# Mutating a minibinder against a bS18 acetyltransferase

The target is [ribosomal protein bS18]-alanine N-acetyltransferase from Pseudomonadota.

Target sequence: MLKRKNTNINFLYDIYCSVKDNNEKKWGKAEFTEFIQKKHNIFILSEPNPVGYLKATITKDQMEIISFIIDKKFRKKGIGKALLNKVLVIAANKKVNSIFLEVSVENKIAINLYKKSNFLKVGERKNYYSRKDRKVNAYIMKLNFS

Starting binder: DSDSDSDYGFIKVIIWVGDNLPIILLLKPRNKKKKRKLTKEERKSLKRMKKLQKDFLEEAPENDEEFKELIKALNQ

Predicted structure:
């Protein structure tokens, strides 16, 4: 009975690891397990093929989207919007005042998705992301509920 | 055009909120005209995942109204 929870985590971790993205290093199993076991953390994963995932956390009255990955084969199909809409439902259920995130300034598809979902650019972090041979800035985007 | 929604088939979503049991959803396509038919394998997988979610809900506390409300809102 207690081992059922661990079996579900192993299943989730295997799917999480199968989602391809060249720009994000996957968490190890221990870190992944610790994240999904914390009360204020949110993990969304899509199937049947590993299409994407979203990680978020709530601190006080604010939600942060930590990462949001859609496999490139499935981008521009409305899946990102559908997953983001589920995050907004969770945020409303948890009565947070705002959602914020960082996004690569080069990720125009994600930026447009967030703008259409009423996120506003509220800042920029220089050299926030490390790529192989360069660094990339991040926009800080925020959605306020009130 | 990045503003256009793409039609997508049925995609299963597993949602883990806090230390609660996982919530298994089917993402509904926005444009029903482009909805593809599920394969036999996809239908079998969907039945299995819905049974797993039913079993998870039976393990959840009966009086967790917030969790029940979340499941209802996520299914809309």
């Amino acid at each position: 009975m207690l081992k059922r929870k661990n079996t579900n985590i192993n299943f989730l971790y295997d799917i999480y690891c199968s989602v391809k993205d060249n720009n994000e290093k996957k968490w190890g199993k221990a870190e992944f397990t610790e994240f999904i076991q914390k009360k204020h953390n949110i993990f969304i994963l899509s199937e049947p093929n590993p299409v994407g995932y979203l990680k978020a956390t709530i601190t006080k009255d604010q939600m942060e989207i930590i990462s949001f990955i859609i496999d490139k084969k499935f981008r521009k199909k409305g899946i990102g919007k559908a997953l983001l809409n589920k995050v907004l439902v969770i945020a409303a259920n948890k009565k947070v005042n705002s959602i914020f995130l960082e996004v690569s300034v080069e990720n125009k598809i994600a930026i447009n998705l967030y703008k259409k979902s009423n996120f506003l650019k509220v800042g920029e972090r220089k050299n926030y992301y490390s790529r192989k041979d360069r660094k990339v800035n991040a926009y800080i985007m925020k959605l306020n509920f009130s | 055009d990045s503003d256009s929604d793409s039609d997508y088939g049925f995609i299963k979503v597993i949602i883990w909120v806090g230390d609660n049991l996982p919530i298994i959803l089917l993402l509904k396509p926005r444009n029903k005209k482009k909805k593809r038919k599920l394969t036999k394998e996809e239908r079998k997988s969907l039945k299995r995942m819905k049974k797993l979610q039913k079993d998870f809900l039976e393990e959840a506390p009966e009086n967790d109204e917030e969790f029940k409300e979340l499941i209802k809102a996520l299914n809309q």

All structures and effects on binding are computed, not measured, and may be mistaken.

## Trial 1: M49F and L70Y

The starting binder has no reliable placement on the target, so its contacts are unknown. What happens when its Met49, in helix 1, and Leu70, in helix 2, become aromatic?

Prediction: The pair is expected to diminish binding. The rings may crowd the helices, but the placement remains uncertain and neither mutation can be singled out.

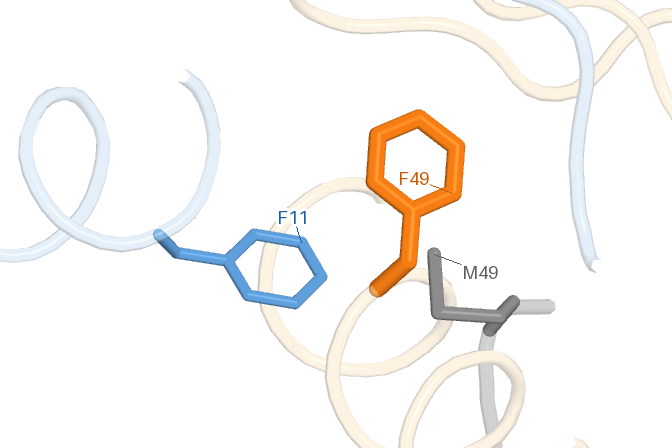
M49F near target Phe11, with the old side chain gray, the new one orange and the target blue. Each close-up shows one of several predicted models, with close polar atoms joined by dashes; the text follows the consensus of the predictions, so the two can differ.

## Trial 2: V13I

Binder Val13 lies in strand 1. Does the extra carbon of isoleucine matter?

Prediction: Modelled binding is about the same, so valine stays. Both side chains are branched, hydrophobic and suited to strands, which may make them interchangeable here.

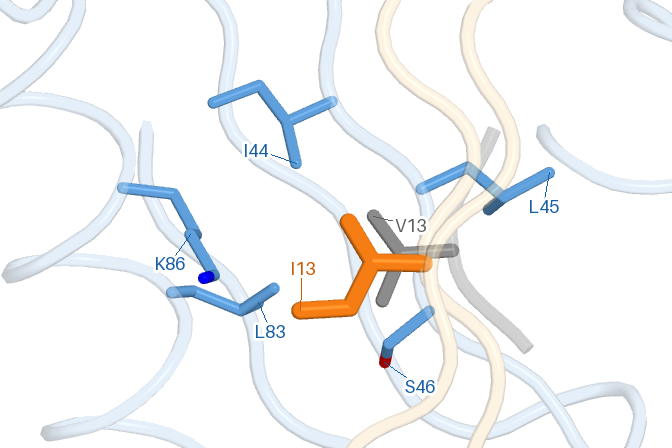
V13I with target Ile44, Leu45, Ser46, Leu83 and Lys86.

## Trial 3: F56P and L74V

What if binder Phe56, in helix 1, becomes proline while Leu74, in helix 2, shortens to valine?

Prediction: These mutations are predicted to diminish binding. There are no dependable contacts to interpret, though both could unsettle a helix, since proline lacks a backbone hydrogen bond donor and valine prefers strands.

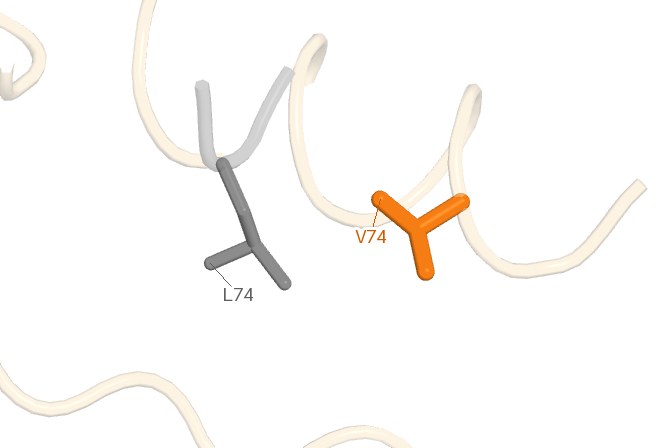
L74V, with the old binder overlaid on the new pose and no target residue near enough to draw.

## Trial 4: E59I and L70E

The binder loses a charge at Glu59 in helix 1 and gains one at Leu70 in helix 2. How does the exchange fare?

Prediction: Computed binding diminishes. With the binder's position still unresolved, contacts offer no explanation.

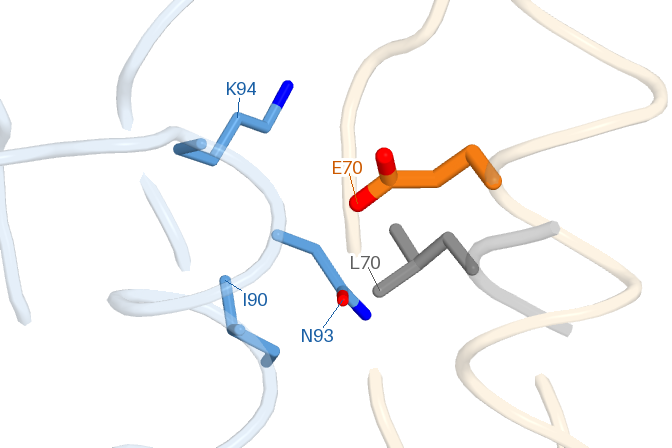
L70E beside target Ile90, Asn93 and Lys94.

## Trial 5: K12R and L74A

What follows when arginine replaces binder Lys12 in strand 1, keeping the positive charge, and Leu74 is trimmed to alanine?

Prediction: The combination is expected to diminish binding. Lost hydrophobic surface is one possible cause, but the mutations are not separated and the pose is still doubtful.

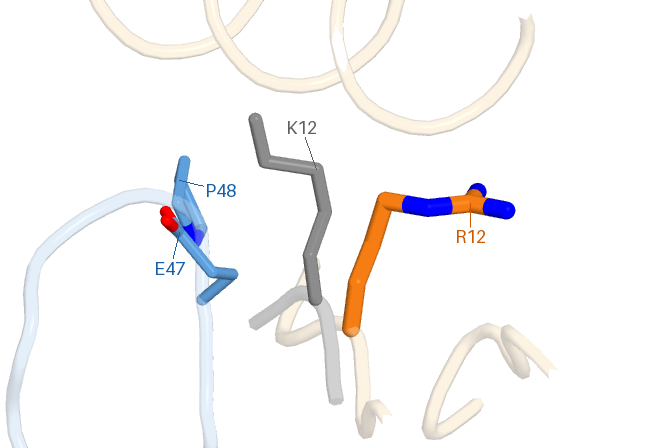
K12R near target Glu47 and Pro48.

## Trial 6: D7F and L25K

Binder Asp7, in a loop, becomes aromatic, and Leu25, in strand 2, becomes charged. What is the effect?

Prediction: Modelled binding diminishes, again without a settled pose. An exposed ring or a buried lysine could each be costly.

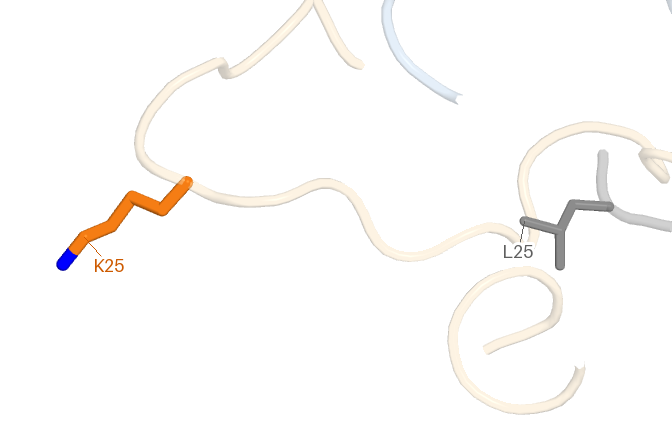
L25K, with the old binder superimposed on the new pose and no target residue within drawing range.

## Trial 7: L70E

How does the binder respond when Leu70 becomes glutamate with no accompanying mutation?

Prediction: This alone is predicted to diminish binding, so it may have contributed in trial 4. Together with trial 1, it suggests that an aliphatic side chain suits this position, though no reliable contacts confirm that.

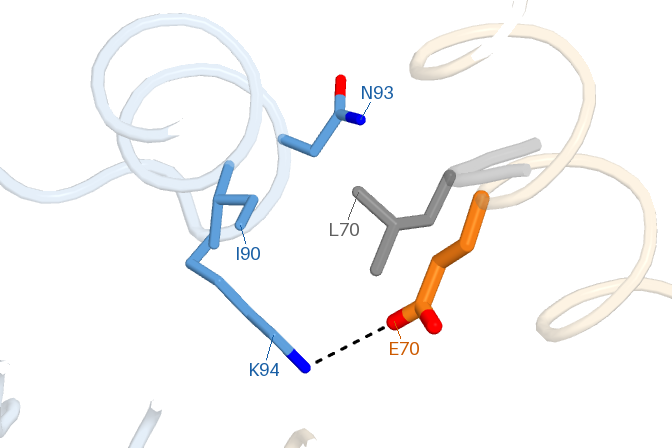
L70E with target Ile90, Asn93 and Lys94.

## Trial 8: L21P

Binder Leu21 sits in the loop between strands 1 and 2. What does proline do there?

Prediction: The modelled interface improves, and L21P is carried forward. The binder now has a definite placement, although Pro21 makes no consistent contact with the target. Proline restricts the backbone and may help the loop hold strand 1 in a useful position.

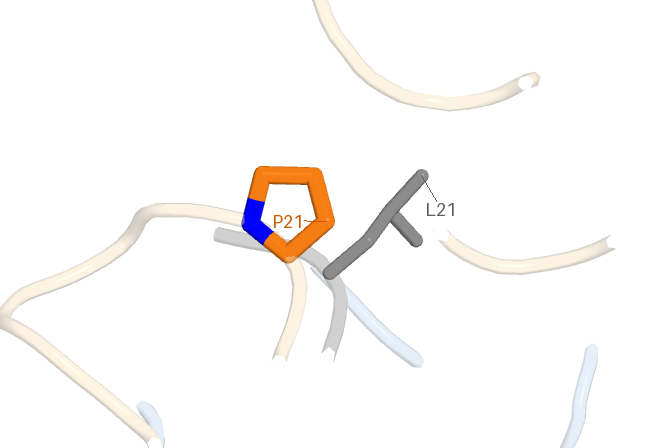
L21P, with no target residue close enough to show.

## Trial 9: V17I

In the best design so far, Val17 of strand 1 rests against target Ile90. What comes of enlarging it to isoleucine?

Prediction: The modelled interface deteriorates. Ile17 reaches target Ile42 as well as Ile90, but binder Ile15 loses target Lys86, binder Leu52 loses target Phe11, and binder Tyr8 moves from target Ile79 to Phe74. The added bulk may shift the binder, so that a local gain costs packing elsewhere.

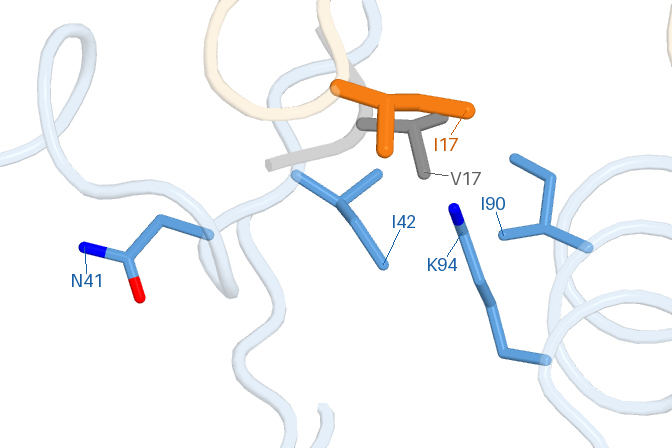
V17I among target Asn41, Ile42, Ile90 and Lys94.

## Trial 10: K12N and V13L

Binder Lys12 meets target Glu47 through packing, a salt bridge and a backbone hydrogen bond, while binder Val13 touches target Leu83. What if they become asparagine and leucine?

Prediction: The pair is predicted to boost binding greatly, and both mutations are kept. Asn12 retains the backbone bond and replaces the salt bridge with a hydrogen bond to Glu47. Leu13 contacts target Ser46, Leu83 and Lys86. Binder Trp16, Glu41 and Ser45 also gain contacts with target Phe32, Asn49 and Pro48, respectively. Leucine's reach and asparagine's compact polar group may seat the strand better, but the credit cannot be divided.

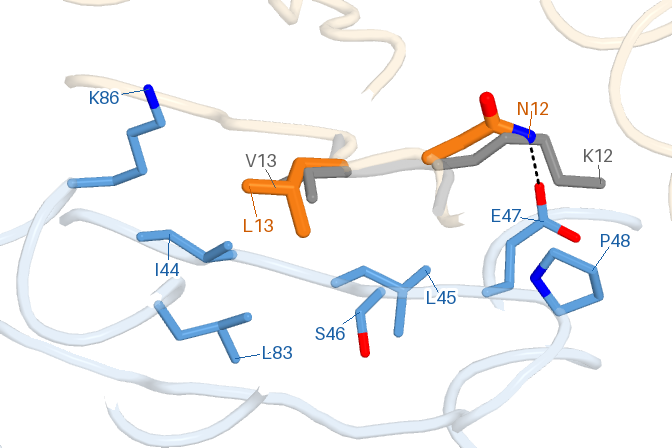
K12N and V13L with target Ser46, Glu47, Leu83, Lys86 and their neighbors.

## Trial 11: N20L

Asn20, in a binder loop, has no regular partner on the target. Does hydrophobic leucine make a difference?

Prediction: Computed binding is essentially unchanged, and Asn20 stays. Leucine finds no partner either, which probably explains the indifference. Binder Glu59 loses its contact with target Lys5 at no evident cost.

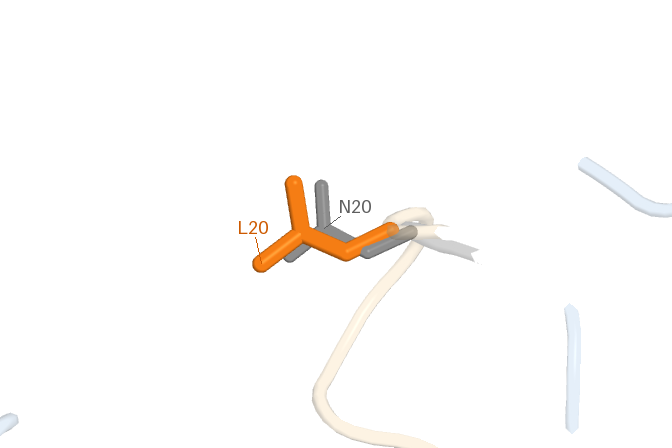
N20L, with no target residue near enough to draw.

## Trial 12: E69K

Binder Glu69, in helix 2, only grazes target Asn93. What does reversing its charge do?

Prediction: The modelled interface fares about the same, and the mutation is not adopted. Lys69 makes no lasting target contact. The salt bridge from binder Glu66 to target Lys94 disappears, suggesting that it contributes little.

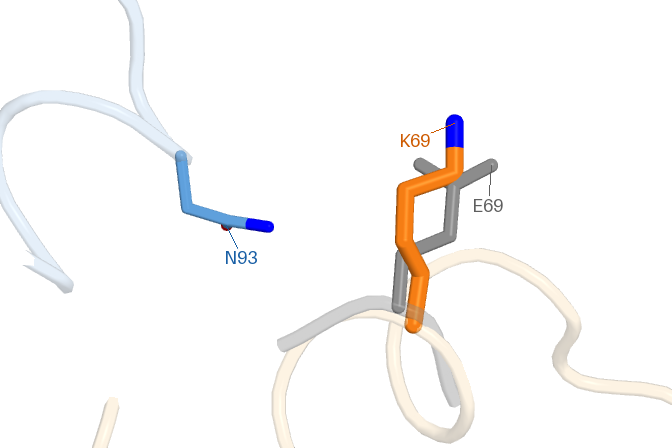
E69K beside target Asn93.

## Trial 13: D7E

The binder's loop residue Asp7 lightly brushes target Lys77. Does a longer acidic side chain change anything?

Prediction: Expected binding holds level, so Asp7 remains. Glu7 forms no persistent contact, and binder Glu59 parts from target Lys5. Position 7 seems peripheral to the interface.

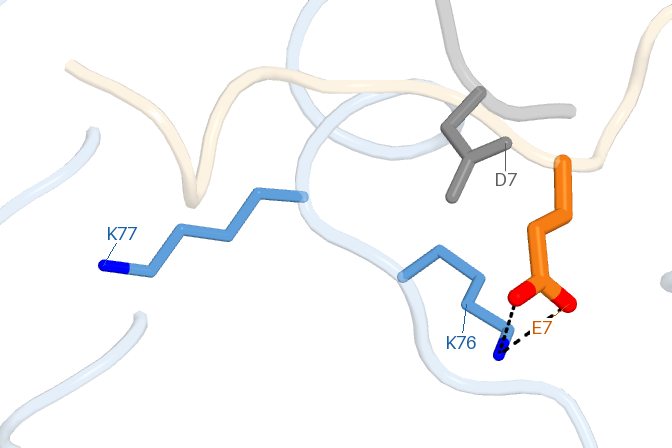
D7E near target Lys76 and Lys77.

## Trial 14: G9I and I14Y

Binder Gly9, in a loop, has no stable target contact. Ile14, in strand 1, lies against target Leu12 and Leu45 and bonds to the latter's backbone. How do larger residues fare at both positions?

Prediction: The modelled interface deteriorates sharply. Ile9 just reaches target Asn49, while Tyr14 keeps the old contacts and adds packing and a hydrogen bond with target Glu47. However, binder Asn12 loses a hydrogen bond to Glu47, and binder Trp16 loses target Phe32 and Leu45. Tyrosine may displace its neighbors, or the loop may need glycine's flexibility.

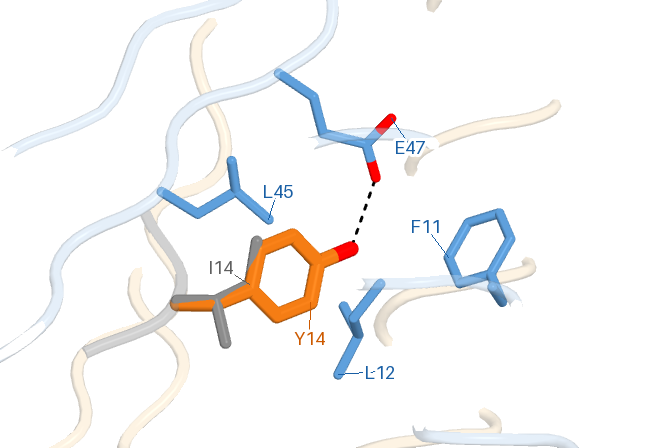
I14Y with target Phe11, Leu12, Leu45 and Glu47.

## Trial 15: L74Y

Binder Leu74 nestles against target Lys86, Val89 and Ile90, and its backbone hydrogen bonds to Lys86. What happens with tyrosine in its place?

Prediction: This mutation is predicted to diminish binding severely. Tyr74 keeps the hydrogen bond and touches Val89 and Ile90, but neither it nor binder Leu25 now packs against Lys86. Binder Trp16 and Glu41 also lose target Phe32 and Asn49, respectively. The long, rigid ring probably fits this patch poorly and disturbs the wider interface.

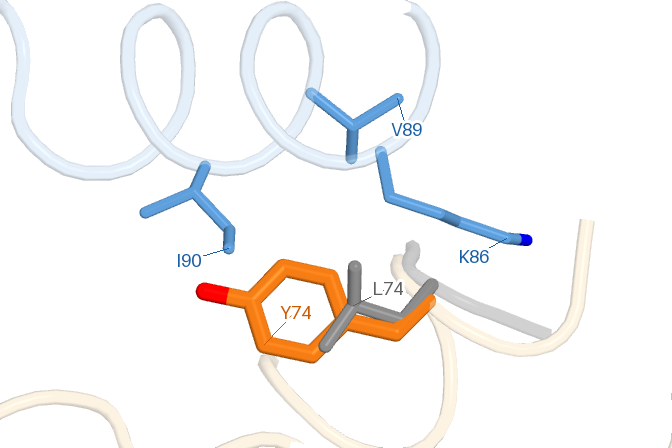
L74Y against target Lys86, Val89 and Ile90.

## Trial 16: W16F and P29I

Binder Trp16, in strand 1, touches target Leu12, Phe32, Ile36, Phe43 and Leu45 and bonds to the Phe43 backbone. Pro29, in a binder loop, has no consistent target partner. What if they become phenylalanine and isoleucine?

Prediction: Modelled binding diminishes. Phe16 keeps the backbone bond but loses Phe32 and Leu45, and binder Ile14 also stops packing against Leu45. Ile29 reaches target Ile79, and polar contacts rearrange elsewhere. The smaller ring may underfill the hydrophobic patch, though removing proline could also matter.

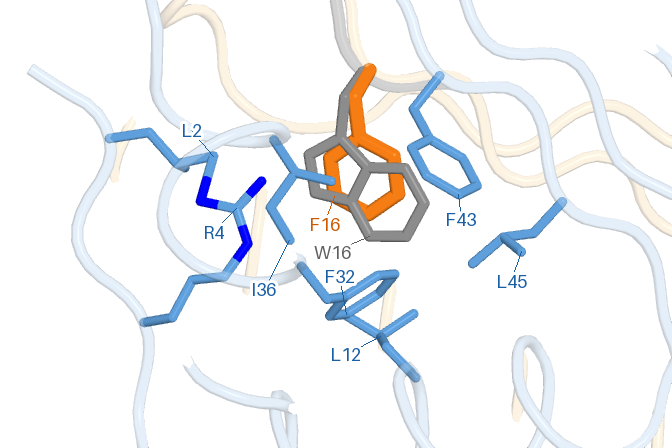
W16F among target residues including Leu12, Phe32, Ile36, Phe43 and Leu45.

## Trial 17: I15M

Binder Ile15, in strand 1, sits against target Ile44. How does the longer, unbranched methionine compare?

Prediction: The modelled interface deteriorates, even though Met15 touches target Lys86 as well as Ile44. Binder Glu59 gains a salt bridge to target Lys5, while binder Glu66 loses its bridge to target Lys94. The contacts do not clearly explain the result; isoleucine's branching may simply support the strand better.

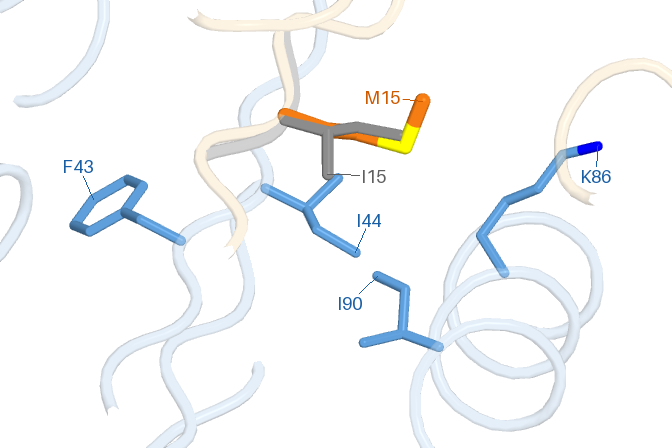
I15M with target Phe43, Ile44, Lys86 and Ile90.

## Trial 18: I14Y and W16F

Binder Ile14 and Trp16 both touch target Leu12 and Leu45. What results from enlarging the first and shrinking the second, leaving the loops alone?

Prediction: Together they are expected to diminish binding. Tyr14 again hydrogen bonds to target Glu47, and Phe16 again misses target Phe32 and Leu45. Binder Met49 loses target Phe11 and Glu47, and binder Phe56 loses target Leu12. The new polar bond apparently cannot offset the lost packing, although neither mutation is tested alone.

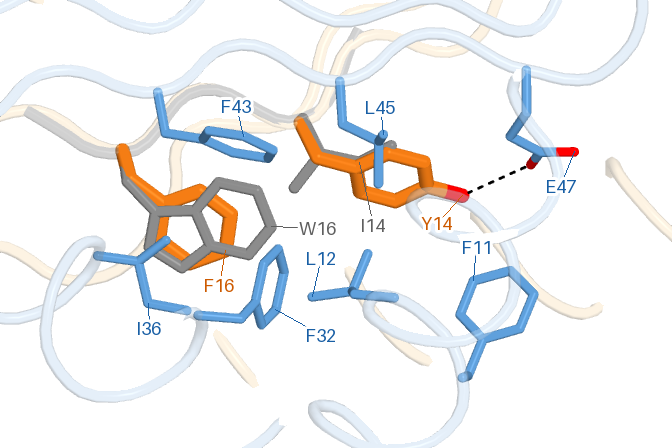
I14Y and W16F with target Phe11, Leu12, Phe32, Ile36, Phe43, Leu45 and Glu47.

## The design with K12N, V13L and L21P

The best design overall carries these three mutations and is predicted to bind far better than the start, with a confidently modelled interface.

Final binder: DSDSDSDYGFINLIIWVGDNPPIILLLKPRNKKKKRKLTKEERKSLKRMKKLQKDFLEEAPENDEEFKELIKALNQ

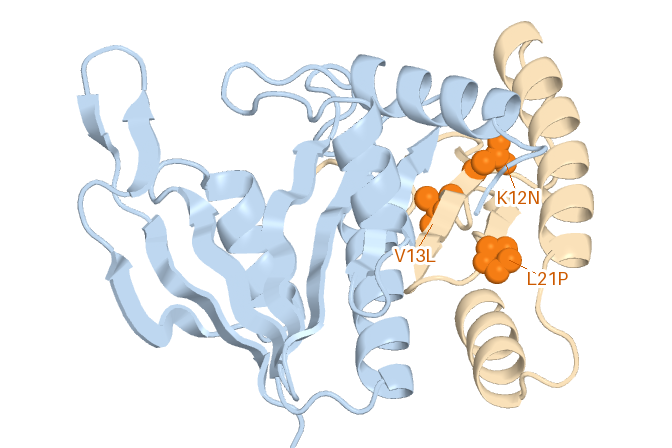
The final complex, with the target pale blue, the binder pale orange and the side chains changed by K12N, V13L and L21P as orange spheres.

## What this target wants from a binder

The predictions favor a binder strand paired with the target's own, through backbone bonds from binder Asn12, Ile14, Trp16 and the adjoining Gly18 to target Glu47, Leu45, Phe43 and Asn41, respectively. On one face of the binder strand, branched Ile14 and broad Trp16 cover the hydrophobic patch around target Leu12 and Leu45. On the other, binder Leu13, Ile15 and Val17 meet target Leu83, Ile44 and Ile90. Compact, polar Asn12 and longer Leu13 are favored as a pair, as is proline at position 21 in the following loop.

The binder's helices extend the modelled interface. Met49, Leu52 and Phe56 cover target Phe11 and Leu12, binder Leu70 meets target Asn93, and binder Leu74 fits against target Lys86, Val89 and Ile90.

The predictions argue against isoleucine at binder position 17, methionine at 15, glutamate at 70 and especially tyrosine at 74. Tyrosine at 14 and phenylalanine at 16 also look unfavorable, on evidence from paired mutations only. The single mutations at peripheral positions 7, 20 and 69 offer little. Overall, the models favor side chains that preserve their neighbors' packing over ones that merely add a contact of their own.